A minibinder against a DUF6699 domain from Microascaceae

The surface covered by this binder lay across neighbouring strands of a DUF6699 domain-containing protein from Microascaceae, taking in nearby loops and the edge of a helix. The binder was a helical miniprotein of 89 residues. All structures and outcomes here were computed, and none was checked by experiment.

The target sequence was: MAATAKKTDVRNINDLEKEGIELKISPETQKTGWKINTSPSTVDDPAVLKELLTTPAVKRIDLQFPLGIEVTARNLKGVTIKDALDAIHKAYKKRADDELDNPYLAGFEWDKEESWTKLIVHLSKTSSAPIEKKKKK

The starting binder was: SELARRAREAYDELRREILEILREVPDPELRERLERIAAQPADGVEPRTLMFQLRNAAGESLEELMRRIEARYRRYMRRIARYRREYNQ

In silico complex, binder last:
Amino acid sequence: MAATAKKTDVRNINDLEKEGIELKISPETQKTGWKINTSPSTVDDPAVLKELLTTPAVKRIDLQFPLGIEVTARNLKGVTIKDALDAIHKAYKKRADDELDNPYLAGFEWDKEESWTKLIVHLSKTSSAPIEKKKKK
Amino acid sequence: SELARRAREAYDELRREILEILREVPDPELRERLERIAAQPADGVEPRTLMFQLRNAAGESLEELMRRIEARYRRYMRRIARYRREYNQ
């Protein structure tokens, strides 16, 4: 029987390497339709904001952008997608659209060869959610 | 610049090679989704982000096909590294 991570088992991300536990990122983060200088409430499907960002859940995670900017999301009950987007938005909310070459969140990548404790933030010029969606907030 | 031009040409070639491989995807809805990812404007997505998007959209159902695509990406990365060395000489 393969053990699945328990939802109540919120980890310190620094322990994952010692335990050999590979982090998995919620696939919902790849299809938010979200521009990083706008409120996280503007994602295509706001219901996903309550979901955990990672499996297993972690209390803290660093989010690293292509040009060296780094933000941190924290939640003692497990970092959610909302927590990650809030941390990003805090850093980018005052940027105008013309100050952002690639404003849409395309997702987060965990690559243990680069870091066990940081996620690479992927951005794109256009929304990665090609299906037009109008969701309730 | 000459480095930028060669890099653009290599990326366009990579994307064409990926699109050719994607023709082999049997599920037409999945194929179309992967093709839309690969056809994004080159100036609107970095090569690593393109690979990230393809890997995630393909999931585990296309392991062999994704291995072939990853191999083309690694070849592309070696070409870019070579161009950079030549530029710095």

From the binder's third helix, Arg48 formed salt bridges with the target's Glu109, Asp111 and Glu114 and leaned on His122. Thr49 hydrogen-bonded to His122, Phe52 lay against Gln30, Gly107, Phe108, Glu109 and His122, Arg55 paired with Glu109, and Asn56 touched Gln30. Each variant was built on the running best, initially this design, and compared with it. Replacements were always in the binder.

The first variant changed glycine 44 to alanine, in the loop before the third helix, and computed binding held level. Glycine had made a backbone hydrogen bond with the target's Lys125, whereas alanine simply rested against that residue, apparently an even trade.

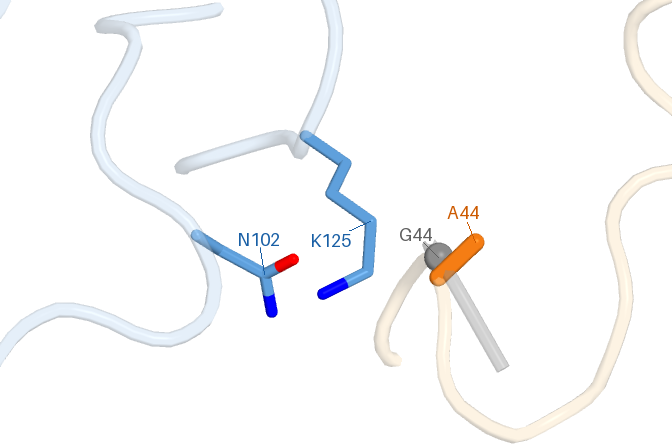
Glycine 44 to alanine near the target's Asn102 and Lys125, with the old side chain gray, the new one orange and target residues blue. Here and below, any dashes link polar atoms that lie close in one sampled model; the description keeps to bonds found in a majority of the models.

With glycine 44 to threonine, the predicted effect was neutral. Threonine kept the backbone bond and also nestled against the target's Lys125, so there seemed to be room for a side chain but little reward.

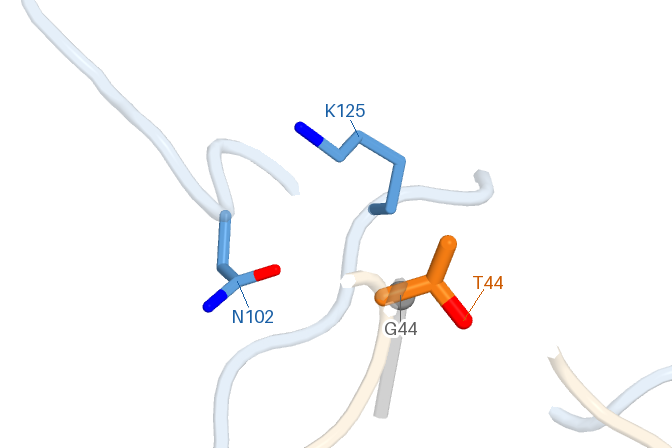
Glycine 44 to threonine beside the target's Asn102 and Lys125.

Next came arginine 48 to tyrosine, phenylalanine 52 to tryptophan and arginine 55 to methionine, and computed binding went down sharply. No reliable placement was found for the binder. Both charges facing the target's acidic patch were gone and the central ring was larger, and any of these could have contributed.

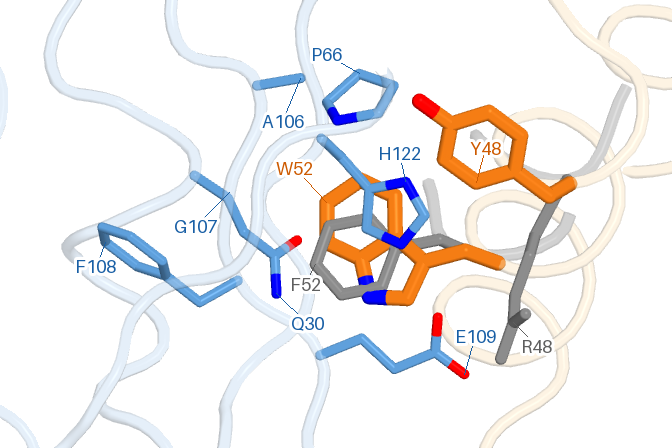
The replacements giving Trp52 and Tyr48, with target residues including Gln30, Glu109 and His122.

Phenylalanine 52 to threonine, alone, had a large negative predicted effect. The complex could not be modelled with confidence. A small polar side chain presumably could not cover the stretch from the target's Gly107 to His122 as the ring had.

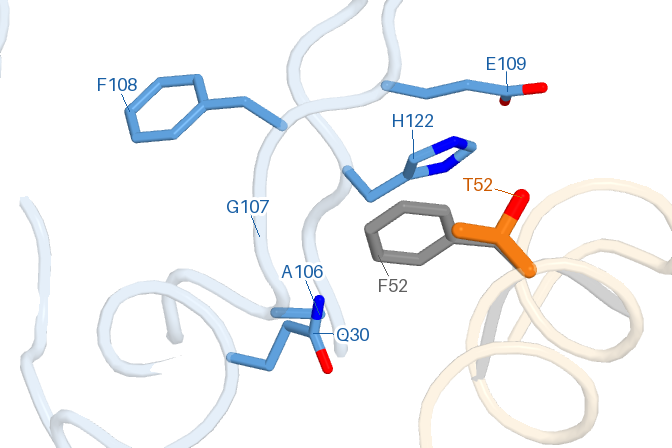
Phenylalanine 52 to threonine, laid onto the earlier pose, with the target's Gln30, Gly107 and His122.

When glutamine 40 to asparagine, in the loop, joined arginine 48 to lysine and arginine 55 to methionine, computed binding fell a long way. The binder shifted. Lys48 touched the target's Ile120 and His122 but kept a salt bridge only to Asp111, while Asn40 and Met55 found no lasting partner. Lysine's compact charged tip may bridge acids less well than arginine's broad one, though it was not tested alone.

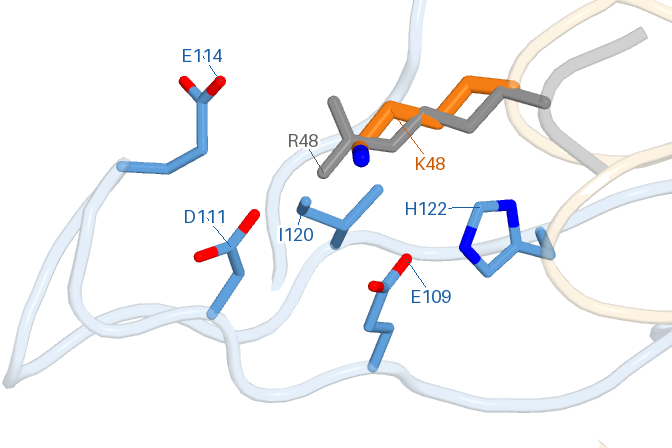
Arginine 48 to lysine among the target's Glu109, Asp111, Glu114, Ile120 and His122.

For phenylalanine 52 to leucine, the predicted effect was strongly negative. No dependable pose emerged. Leucine is hydrophobic but branched, which suggested that the flat ring's shape mattered here as well as its greasiness.

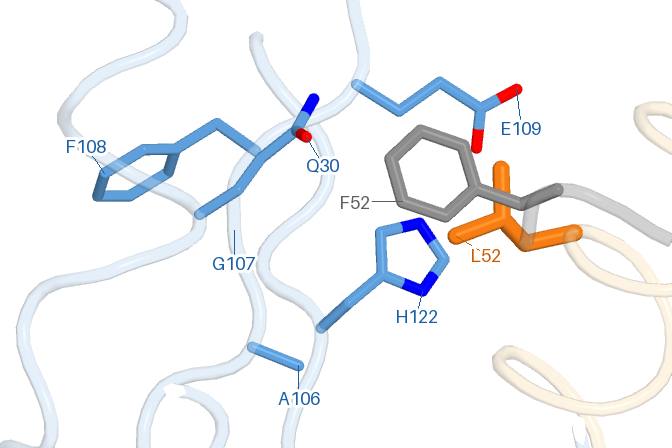
Phenylalanine 52 to leucine near the target's Gly107, Phe108 and His122.

Combining glutamine 40 to methionine, arginine 48 to valine and phenylalanine 52 to tyrosine sent computed binding far down. The binder's position became uncertain. Tyrosine preserved a ring, but valine could form none of the salt bridges, so tyrosine could not be judged separately.

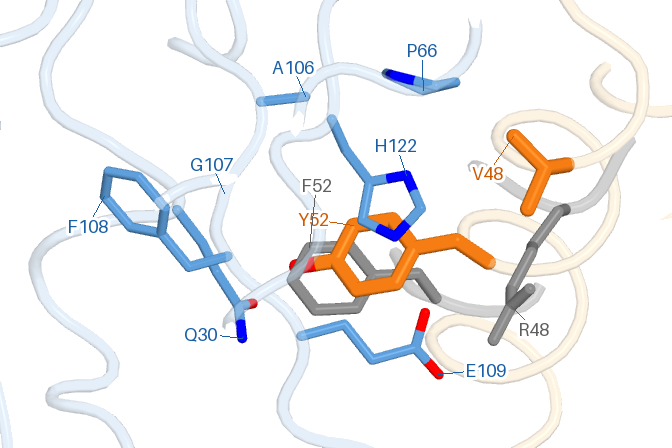
The replacements giving Tyr52 and Val48, with target residues including Gln30, Glu109 and His122.

After arginine 48 to glutamate, computed binding went down. The salt bridges vanished, the pose moved, and Glu48 only grazed the target's His122. An acid was probably a poor partner for an already acidic patch.

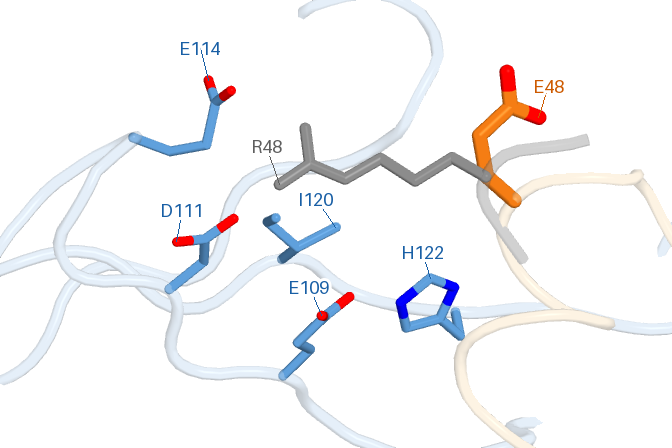
Arginine 48 to glutamate by the target's Glu109, Asp111, Glu114 and His122.

Arginine 36 to serine in the second helix, aspartate 43 to proline in the loop and arginine 48 to proline together had a heavily negative predicted effect. No trustworthy complex resulted. Arg36 and Asp43 had contributed little direct contact, but Pro48 gave up the salt bridges, and either proline might have distorted the backbone.

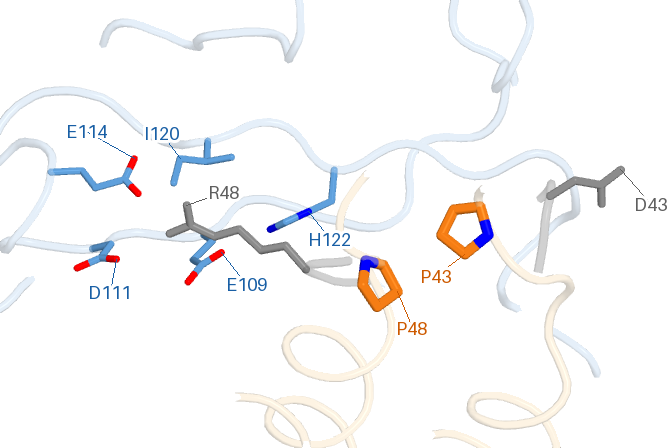
The replacements giving Pro48 and Pro43, laid onto the earlier pose, with the target's Glu109, Asp111 and Glu114.

Aspartate 12 to glutamate and arginine 15 to lysine, both in the first helix, were combined with glycine 44 to alanine, and computed binding went up. Positions 12 and 15 had no stable contact with the target before or after. Ala44 now both kept the backbone bond and rested on the target's Lys125. Since alanine alone had been neutral, no single replacement could take the credit. All three were carried forward as the new running best.

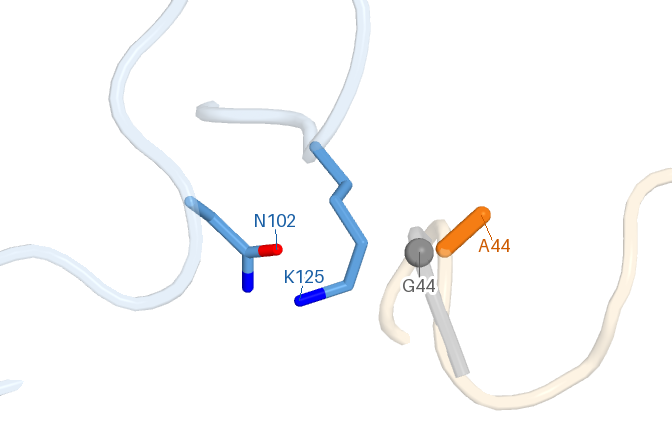
Glycine 44 to alanine with the target's Asn102 and Lys125.

Phenylalanine 52 to histidine lowered computed binding greatly. The binder had no convincing placement. Histidine's ring is flat but smaller and more polar, and it apparently could not supply the same packing.

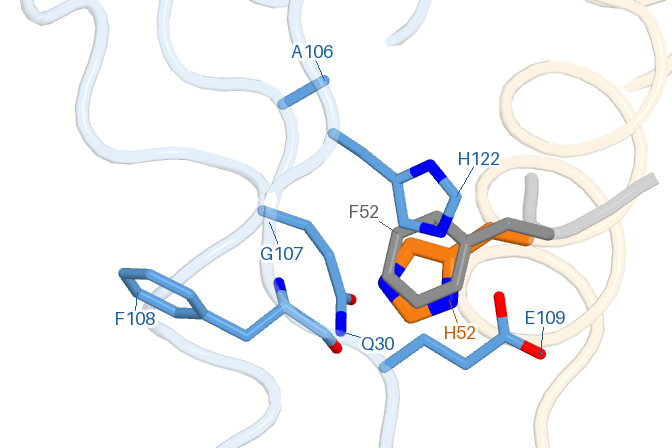
Phenylalanine 52 to histidine near the target's Gln30, Gly107 and His122.

The predicted effect of phenylalanine 52 to leucine, arginine 55 to asparagine and asparagine 56 to leucine was also very negative. The pose was unresolved. Besides losing the ring, this variant removed the charge paired with the target's Glu109 and the amide that, in the running best, hydrogen-bonded to its Gln30.

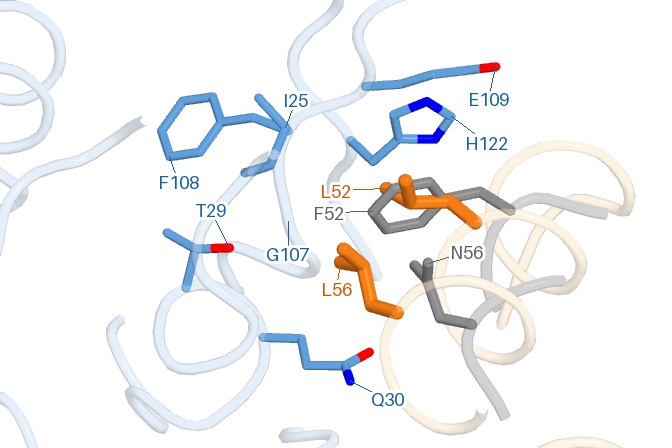
The replacements giving Leu52 and Leu56, with target residues including Thr29, Gln30 and Glu109.

Leucine 30 to glutamine, in the binder's second helix, had a positive predicted effect. Neither side chain made steady contact with the target, yet the binder's Asp43 now settled against the target's Lys125, and its Val45 against Ser124. The replacement may have helped indirectly by adjusting how the loop sat, though the contacts did not show how. This variant became the running best.

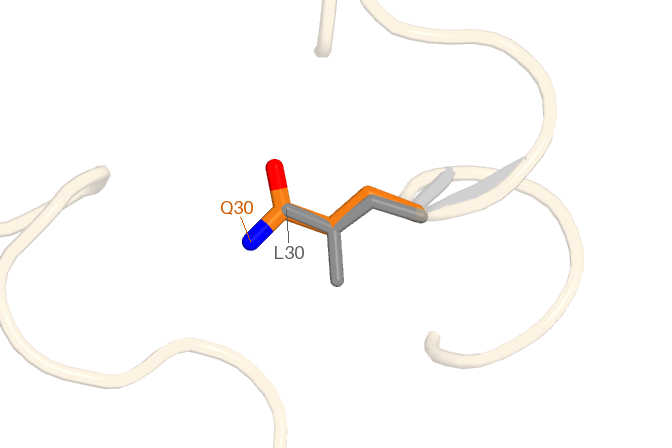
Leucine 30 to glutamine in the binder, with no target residue close enough to be drawn.

With glutamate 29 to valine in the second helix, plus arginine 48 to tyrosine and alanine 57 to valine in the third, computed binding dropped steeply. Tyr48 still lay on the target's His122 but had no salt bridges. Val29 lost a faint touch on Lys133, Val57 merely brushed Glu132, and the binder's loop lost packing on Ser124, Lys125 and Pro130. The missing charge was a likely contributor.

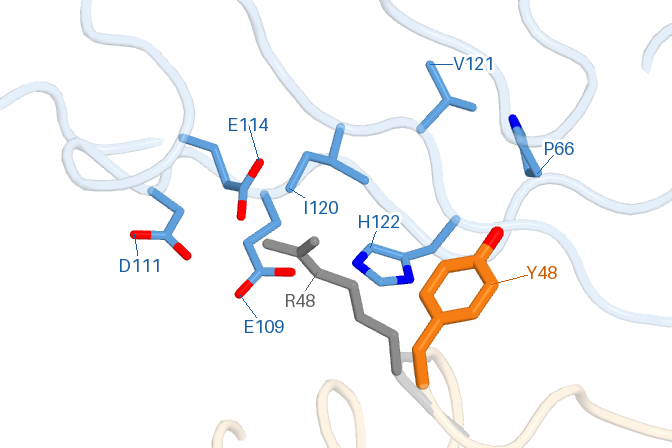
Arginine 48 to tyrosine with target residues including Glu109, Asp111, Glu114 and His122.

Arginine 33 to tyrosine in the second helix, alanine 44 to arginine and phenylalanine 52 to valine left computed binding about unchanged. The binder adopted a different pose, with Val52 touching only the target's Glu109 and His122. Position 33 left Ile131 to hydrogen-bond with the target's Gln30 and lean on Lys31, while Arg44 traded the Lys125 backbone bond for contact with Thr126. The binder's Gln53 gained hydrogen bonds to the target's Gln30 and Ala106, although packing on Lys125 and Pro130 was lost. The new contacts perhaps compensated for the missing ring. The running best stayed as it was.

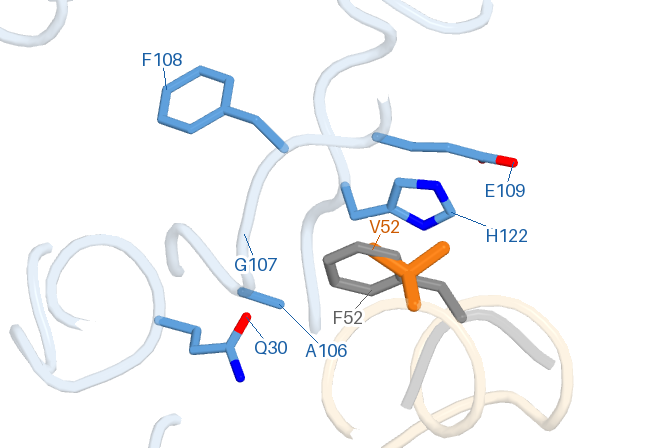
Phenylalanine 52 to valine near the target's Gln30, Glu109 and His122.

A large negative predicted effect followed aspartate 43 to arginine, alanine 44 to valine and asparagine 56 to valine. Arg43 lost contact with the target's Lys125, possibly through charge repulsion. Val44 lacked the backbone bond, and the binder's Val45 came off Ser124. Val56 still touched the target's Gln30 but could not hydrogen-bond through its side chain. These losses could not be weighed separately.

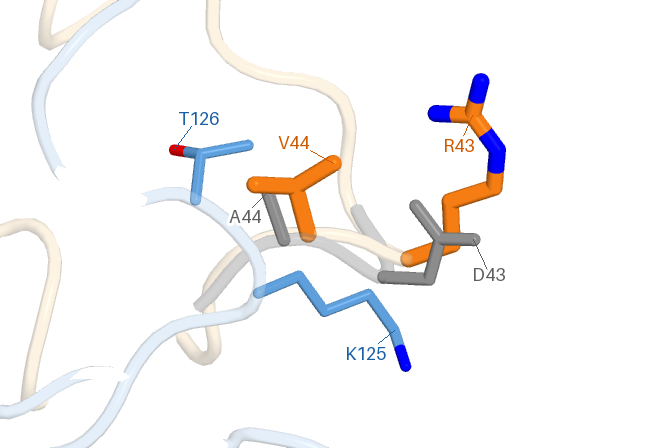
The replacements giving Val44 and Arg43 beside the target's Lys125 and Thr126.

Arginine 48 to threonine took computed binding down by a wide margin. Short and uncharged, threonine made no salt bridges and scarcely reached the target's His122. Losing arginine's reach and charge thus appeared costly even without introducing an opposing charge.

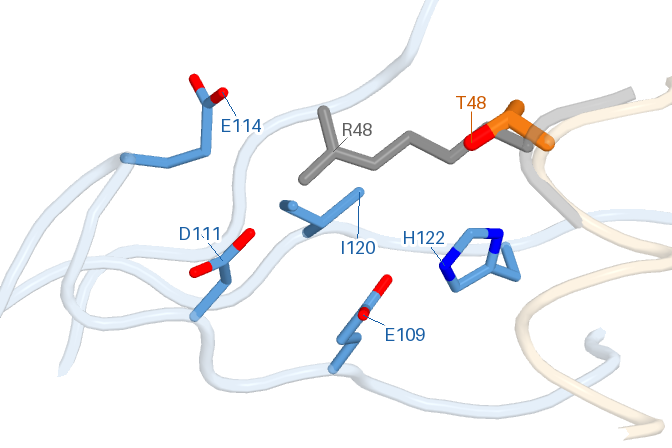
Arginine 48 to threonine with the target's Glu109, Asp111, Glu114 and His122.

The best design overall carried aspartate 12 to glutamate, arginine 15 to lysine, leucine 30 to glutamine and glycine 44 to alanine. Its computed binding was far above that of the start, and its interface was predicted with confidence.

Its sequence was: SELARRAREAYEELKREILEILREVPDPEQRERLERIAAQPADAVEPRTLMFQLRNAAGESLEELMRRIEARYRRYMRRIARYRREYNQ

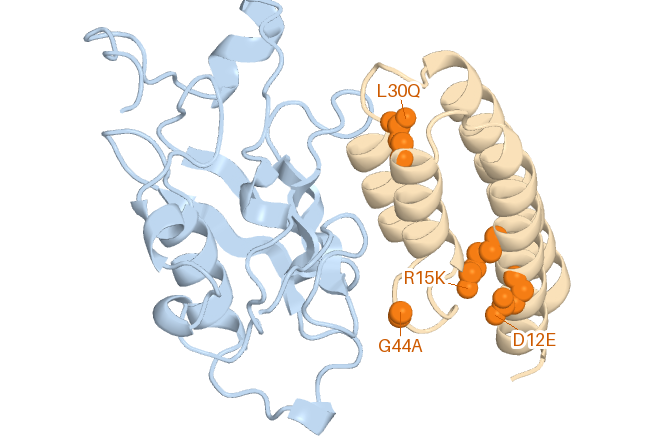
The final complex, with the target pale blue, the binder pale orange and side chains differing from the start as orange spheres.

For this target, the predictions favored a long, positively charged arginine at binder position 48, facing Glu109, Asp111 and Glu114, and a flat, hydrophobic phenylalanine at 52, covering Gly107, Phe108 and His122. The best design supported these with Thr49 hydrogen-bonded to His122, Arg55 paired with Glu109 and Asn56 hydrogen-bonded to the target's Gln30, though none of those was tested alone. Its loop, with Asp43 and a small Ala44, lay along the target's Lys125, while Arg33, Ile37 and Gln53 met Ile131.

The predictions argued against short or acidic side chains at 48, and against smaller or more polar ones at 52, where the ring's loss was tolerated only with other replacements and a shifted pose. They favored leaving the third helix's contact face intact and seeking gains around it, including at positions that did not touch the target.